# Side-chain changes in a minibinder for Stage II sporulation protein E

The starting design is a 66-residue minibinder modelled against Stage II sporulation protein E from the Terrabacteria group, possibly a single domain of it. All structures and binding effects described here are computed, not measured.

Target sequence: MNTDDKIKNLLIFSGTPSDSSEDFEYAEFFKNFVGKKIICGGSTASYISRELKIPIKMPNAKMSIDGLPPSFVMDGVNLVTEGVLTLSKAVEYLKTERVIGIDNPAGKLVEFLIDSDFISFVVGTGLNMNKINVLKLKSRKEIIDEIVLILQKKYSKKVSVQYIQ

Starting design: MLSIDEAAEILINEGDFQNEGILEVLKEHPEEVIELVKKKLKEQGLEALAYNITYLIKFVVKELKQ

Structure prediction before any mutation:
């Protein structure tokens, strides 16, 4: 057995650096990370795509499922989803222990989370200027903080979180 | 202030880069924490985790020196 396989590592990028001069450095980390890799957010996917020159592709089945925005495909990335809505649904699934067999982007995200031993979140904290009157929606940080707590306390995962400006 | 060993253990087991105690140690002793994390994880055969987490530590240290 390969010693590198003793523990399953997962990286999740969500949100962008507030200073775009750092985009390349974070994209290089994403590229070089050893493990499974997920992008949650359109702006996040865009800058990684630009910096690494990996095109964002629509899957053959473009249909949104269960009211969630569709996922996309990027070579070398295990899952590319929308951000806030998909992450919010993942919270619901984790709380209610619906963590296997759900065929939508949030269900796939949850399966990766549950299948991993050490989960690393790299999270942009900037505001999305395209938001329209979203007073009822939790911020990206609040949603991810909740996911991290649930993973640690309910699912006994080791979780690393880095918030970037 | 947390000891260097306590900081390394928390980073390995909890991964909490927002912990003020961790940040204080990283500001003062970044290289010692990095080397200790690498040593501890290498002893456990977790070389991929060692690579990944020390890369993240370097980002945090860079931000602290701003």
């Amino acid at each position: 057995m390969n010693t590198d396989d003793k523990i399953k590592n997962l990286l999740i990028f969500s949100g962008t650096p507030s200073d775009s001069s750092e985009d390349f450095e974070y994209a290089e980390f994403f590229k070089n990370f050893v493990g499974k890799k997920i992008i949650c957010g359109g702006s996040t996917a865009s800058y990684i795509s630009r910096e690494l020159k990996i095109p964002i592709k629509m899957p053959n089945a473009k249909m949104s499922i269960d009211g969630l925005p569709p996922s996309f495909v990027m070579d070398g990335v295990n899952l590319v989803t929308e951000g806030v809505l998909t992450l919010s649904k993942a919270v619901e699934y984790l709380k209610t222990e619906r963590v296997i067999g759900i065929d939508n982007p949030a269900g796939k995200l949850v399966e990766f989370l549950i299948d991993s031993d050490f989960i690393s979140f790299v999270v942009g904290t900037g505001l999305n200027m395209n938001k329209i009157n979203v007073l009822k929606l939790k911020s990206r940080k609040e949603i991810i903080d909740e996911i991290v707590l649930i993973l640690q306390k309910k699912y006994s995962k080791k979780v690393s979180v880095q918030y970037i400006q | 202030m947390l000891s260097i060993d306590e900081a390394a253990e928390i980073l390995i087991n909890e991964g909490d880069f927002q912990n003020e105690g961790i940040l204080e140690v990283l500001k003062e002793h970044p290289e010692e924490v990095i080397e200790l994390v690498k040593k501890k994880l290498k002893e456990q055969g977790l070389e991929a985790l060692a690579y990944n987490i020390t890369y993240l530590i370097k980002f945090v240290v860079k931000e602290l020196k701003q």

The binder sits mainly on its fourth helix. Along it, L49 and I53 meet target strand residue F118, N52 hydrogen-bonds to the backbone of target V34, and Y55, L56 and F59 gather around target helix residue F29. Binder K62 pairs with target E25, while binder E63 lies near the like-charged target E22. In a binder loop, F17 and Q18 rest on target strand residues S160 and Y163.

Each mutant edits the best design so far and is compared with it.

## 1. N13H

Binder N13, in helix 1, only grazes target K158. Predicted binding is weaker with histidine, and the edit is dropped. The mutant cannot be placed reliably, and so faint an original contact does not explain the loss.

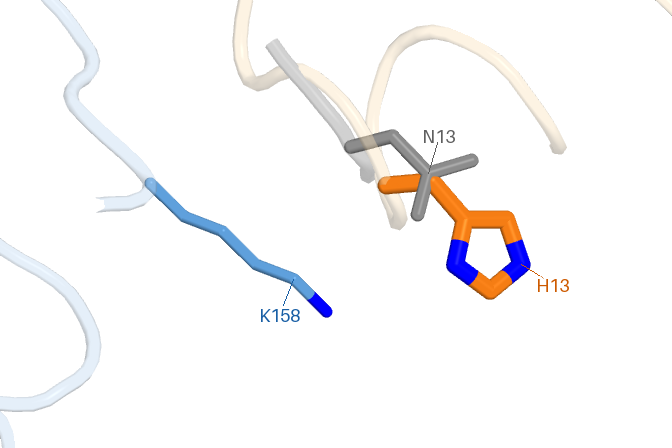
N13H near target K158, with the old side chain in gray, the new one in orange and target residues in blue. Dashes in these pictures mark polar contacts in a single prediction; the text follows the consensus of the predictions, so the two can differ.

## 2. Y55Q

Binder Y55, in helix 4, lies against target F29. The mutant comes out ahead in the prediction and becomes the best design so far. Glutamine keeps the F29 contact, which suggests that this position does not need an aromatic ring.

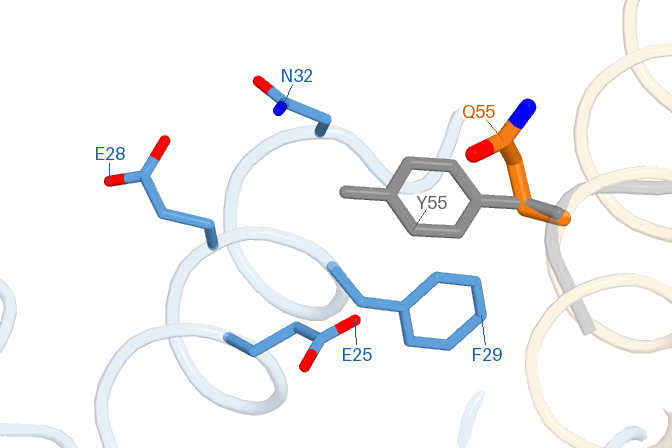
Y55Q with target E25, E28, F29 and N32.

## 3. L11N

Binder L11, in helix 1, makes marginal contact with target F118. Predicted affinity decreases sharply, so leucine stays. No dependable binding arrangement emerges. The leucine may support the binder's own hydrophobic core, a role that polar asparagine would fill poorly.

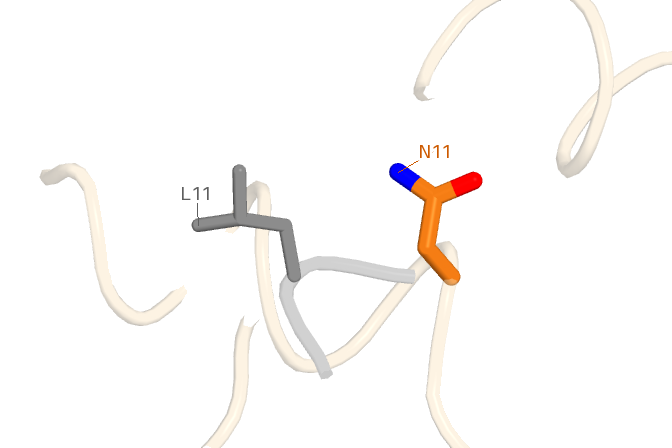
L11N laid onto the earlier design's pose, with no target residue close enough to draw.

## 4. I12L+F59H

Binder I12, in helix 1, brushes target F118 and K158, while F59, in helix 4, nestles against target E25, Y26 and F29. The pair is strongly disfavored by the calculation and is discarded. Its placement is uncertain. A more polar histidine may suit the aromatic patch less well, but I12L could also contribute.

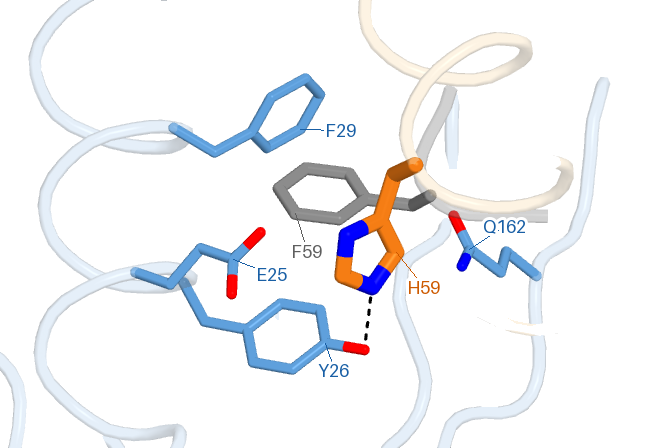
F59H with target E25, Y26, F29 and Q162.

## 5. L56Q

Binder L56, in helix 4, presses on target F29. This mutant is expected to be a weaker binder and is not kept. The model finds no reliable pose. Although glutamine serves at position 55, here its amide may be buried where a nonpolar group fits better.

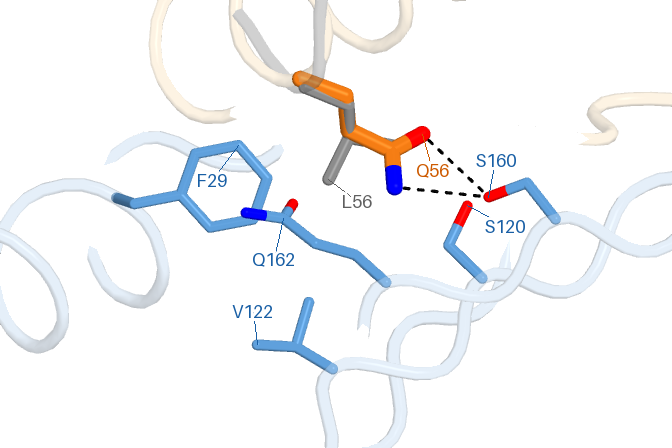
L56Q with target F29, S120, V122, S160 and Q162.

## 6. D16L+Y51R

Binder loop residue D16 lightly touches target V159, and Y51, in helix 4, leans on target N32. The mutant falls far behind in the prediction, and both edits are dropped. Its docking is unresolved. Removing an acid from the loop or exchanging a ring for a flexible cation could each be responsible.

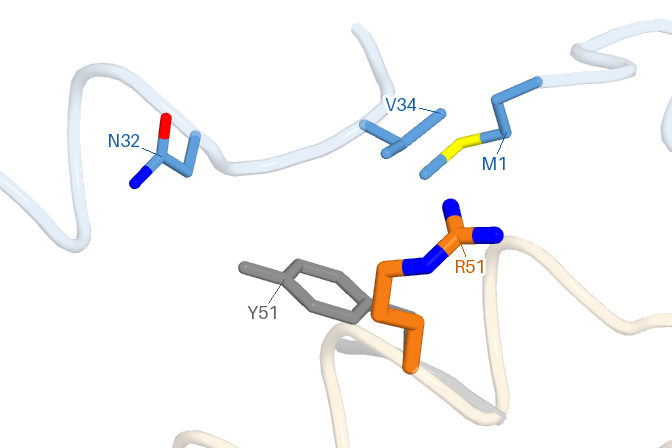
Y51R laid onto the earlier design's pose, with target M1, N32 and V34.

## 7. A48Q

Binder A48, in helix 4, sits against target loop residue V34. Predicted affinity decreases, and alanine remains. Glutamine touches V34 and also reaches target D4, so added contact need not help. The longer side chain may crowd these loops.

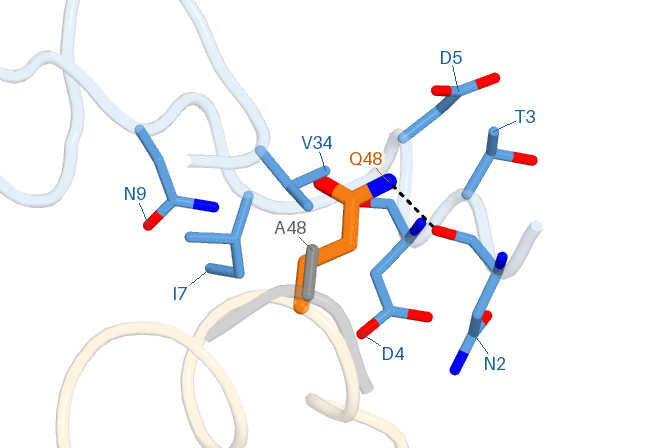
A48Q with target N2, T3, D4, D5, I7, N9 and V34.

## 8. L11N+Q66M

The edit at binder L11, which skims target F118, returns alongside one at the terminal Q66, which has no lasting target contact. Predicted binding is much weaker, and neither is adopted. The pose is again doubtful. L11N alone suffices for a large predicted loss, and methionine does not rescue it.

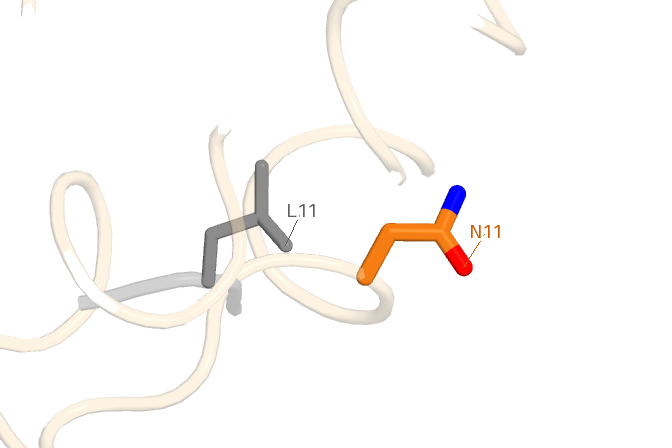
L11N laid onto the earlier design's pose, where no target residue is near enough to show.

## 9. A48G

This edit removes the methyl group with which binder A48 meets target V34. It is strongly favored by the calculation and joins Y55Q in the best design so far. The G48 backbone hydrogen-bonds to target D5, and binder N52 gains side-chain contact with V34. Together with A48Q, this suggests that less bulk lets the helix settle closer, outweighing glycine's usual cost to helix stability.

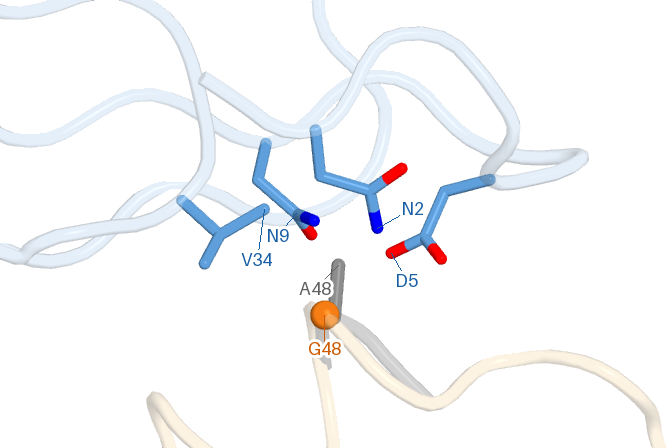
A48G with target N2, D5, N9 and V34.

## 10. V60H

Binder V60, in helix 4, rests against target strand residue Q162. Predicted binding is stronger, and histidine is carried forward. It keeps the contact and adds a hydrogen bond to Q162, while binder E63 gains contact with target I164. An imidazole probably complements the glutamine amide better than valine, whose side chain cannot hydrogen-bond.

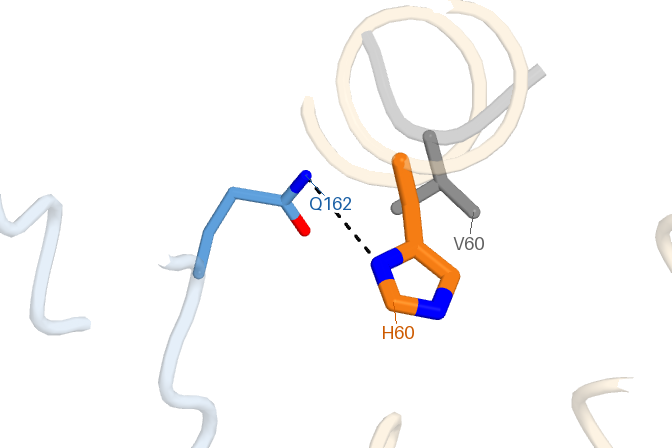
V60H beside target Q162.

## 11. F17S+K62R

Binder loop residue F17 lies on target S160, and K62, in helix 4, at this stage forms salt bridges with target E22 and E25. The mutant is expected to be a stronger binder, and both edits are kept. S17 hydrogen-bonds to target Q152, R62 retains the E25 bridge, and binder D16 gains a backbone-to-backbone hydrogen bond with target V159. A smaller residue may let the loop approach the strand, though the credit cannot be assigned to either edit.

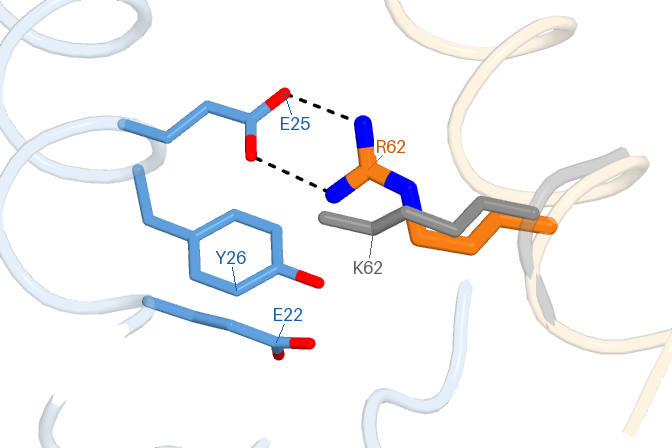
K62R with target E22, E25 and Y26.

## 12. Y51F

Binder Y51 now contacts target F29 and N32. Predicted affinity is essentially unchanged, and tyrosine stays. Phenylalanine touches the same residues, so the hydroxyl appears dispensable.

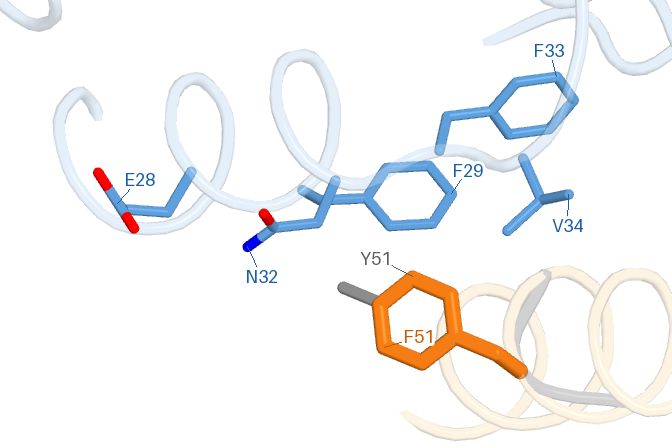
Y51F with target E28, F29, N32, F33 and V34.

## 13. I22V+Q55V

Binder I22, in helix 2, has no persistent target contact, while Q55 lies against target F29. Predicted affinity increases, and both edits enter the best design so far. Binder V22 also stays off the interface, V55 keeps the F29 contact, and S17 gains a hydrogen bond to target Q162. A compact nonpolar group plausibly suits F29, but an indirect effect of I22V cannot be excluded.

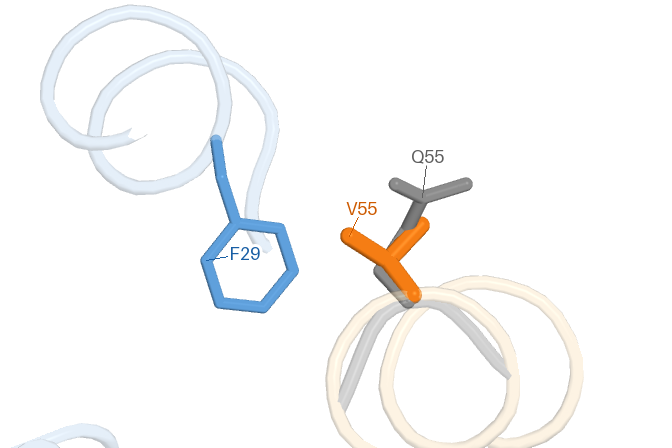
Q55V beside target F29.

## 14. N52P+L56F

In helix 4, binder N52 contacts target F33 and V34 and hydrogen-bonds to the V34 backbone, while L56 touches target F29 and Q162. The pair comes out far behind in the prediction and is set aside. No trustworthy pose results. Proline lacks the side-chain amide and tends to disrupt helices, and phenylalanine may overfill the leucine's space. Either could account for the loss.

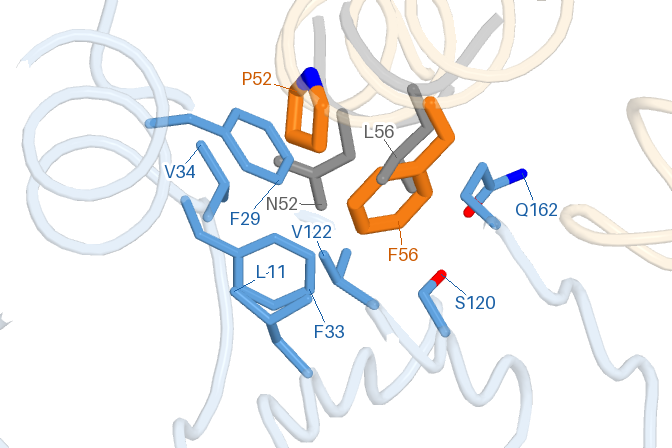
N52P+L56F laid onto the earlier design's pose, with target L11, F29, F33, V34, S120, V122 and Q162.

## 15. L49N

Binder L49, in helix 4, sits on the ring of target F118. The calculation heavily disfavors asparagine, so leucine is retained. The mutant has no well-defined placement, probably because a short polar side chain cannot replace the hydrophobic contact.

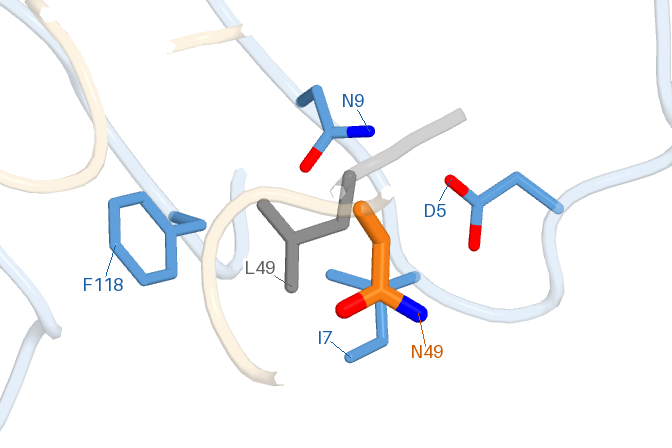
L49N laid onto the earlier design's pose, with target D5, I7, N9 and F118.

## 16. N13Q+N52Y

Binder N13 makes only glancing contact with target K158, whereas N52 fits against target F33 and V34 and bonds to the latter's backbone. Predicted binding is far weaker, and the edits are discarded. The complex is not modelled with confidence. Tyrosine may be too large to reproduce the asparagine's bond, but N13H also fared worse in the prediction, so N13Q may share responsibility.

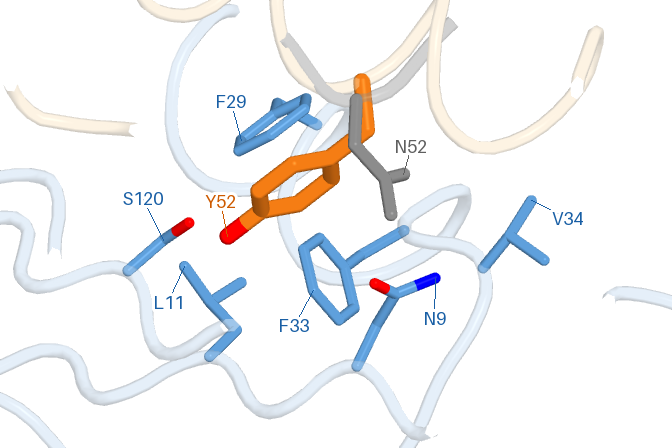
N52Y laid onto the earlier design's pose, with target N9, L11, F29, F33, V34 and S120.

## What this target wants from a binder

The best design overall is mutant 13, which differs from the start by F17S+I22V+A48G+Y55V+V60H+K62R. Its interface is modelled with confidence, and its predicted binding is far stronger than that of the starting design.

Final design: MLSIDEAAEILINEGDSQNEGVLEVLKEHPEEVIELVKKKLKEQGLEGLAYNITVLIKFHVRELKQ

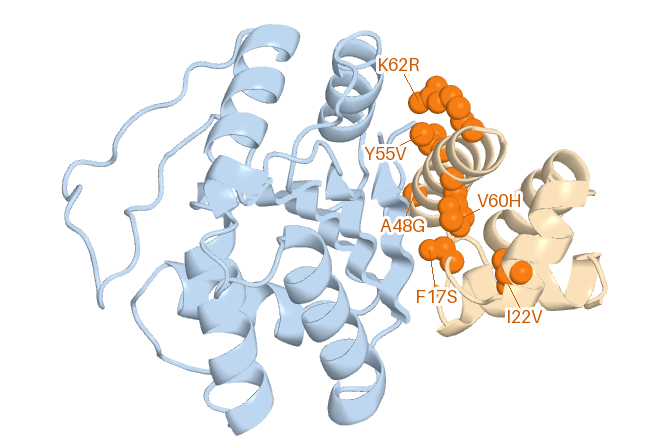
The final complex, with the target in pale blue, the binder in pale orange and side chains that differ from the start as orange spheres.

The predictions favor a largely nonpolar face on binder helix 4. L49 and I53 cover target F118, while Y51, V55, L56 and F59 surround target F29. Leucine is preferred to the polar residues tried at 49 and 56, either tyrosine or phenylalanine serves at 51, and 55 needs no ring. Glycine at binder position 48 gives the largest predicted gain, and the neighboring turn holds N52 against the target V34 backbone.

Polar residues border this face in the favored design. Binder H60 meets target Q162, although its hydrogen bond is absent from the final model, and R62 pairs with target E22 and E25 and hydrogen-bonds to target Y26. Binder E14, D16, S17 and Q18 form hydrogen bonds along the target backbone at V159 and V161. The benefit of S17, R62, V22 and V55 is seen only in pairs.

The calculations argue against bulk at binder position 48, glutamine at 56, histidine at 13, and asparagine at 49 or 11, even though position 11 hardly meets the target. Replacing N52, F59, I12 or D16, or placing arginine at 51, also warrants caution, though those predicted losses all come from paired edits.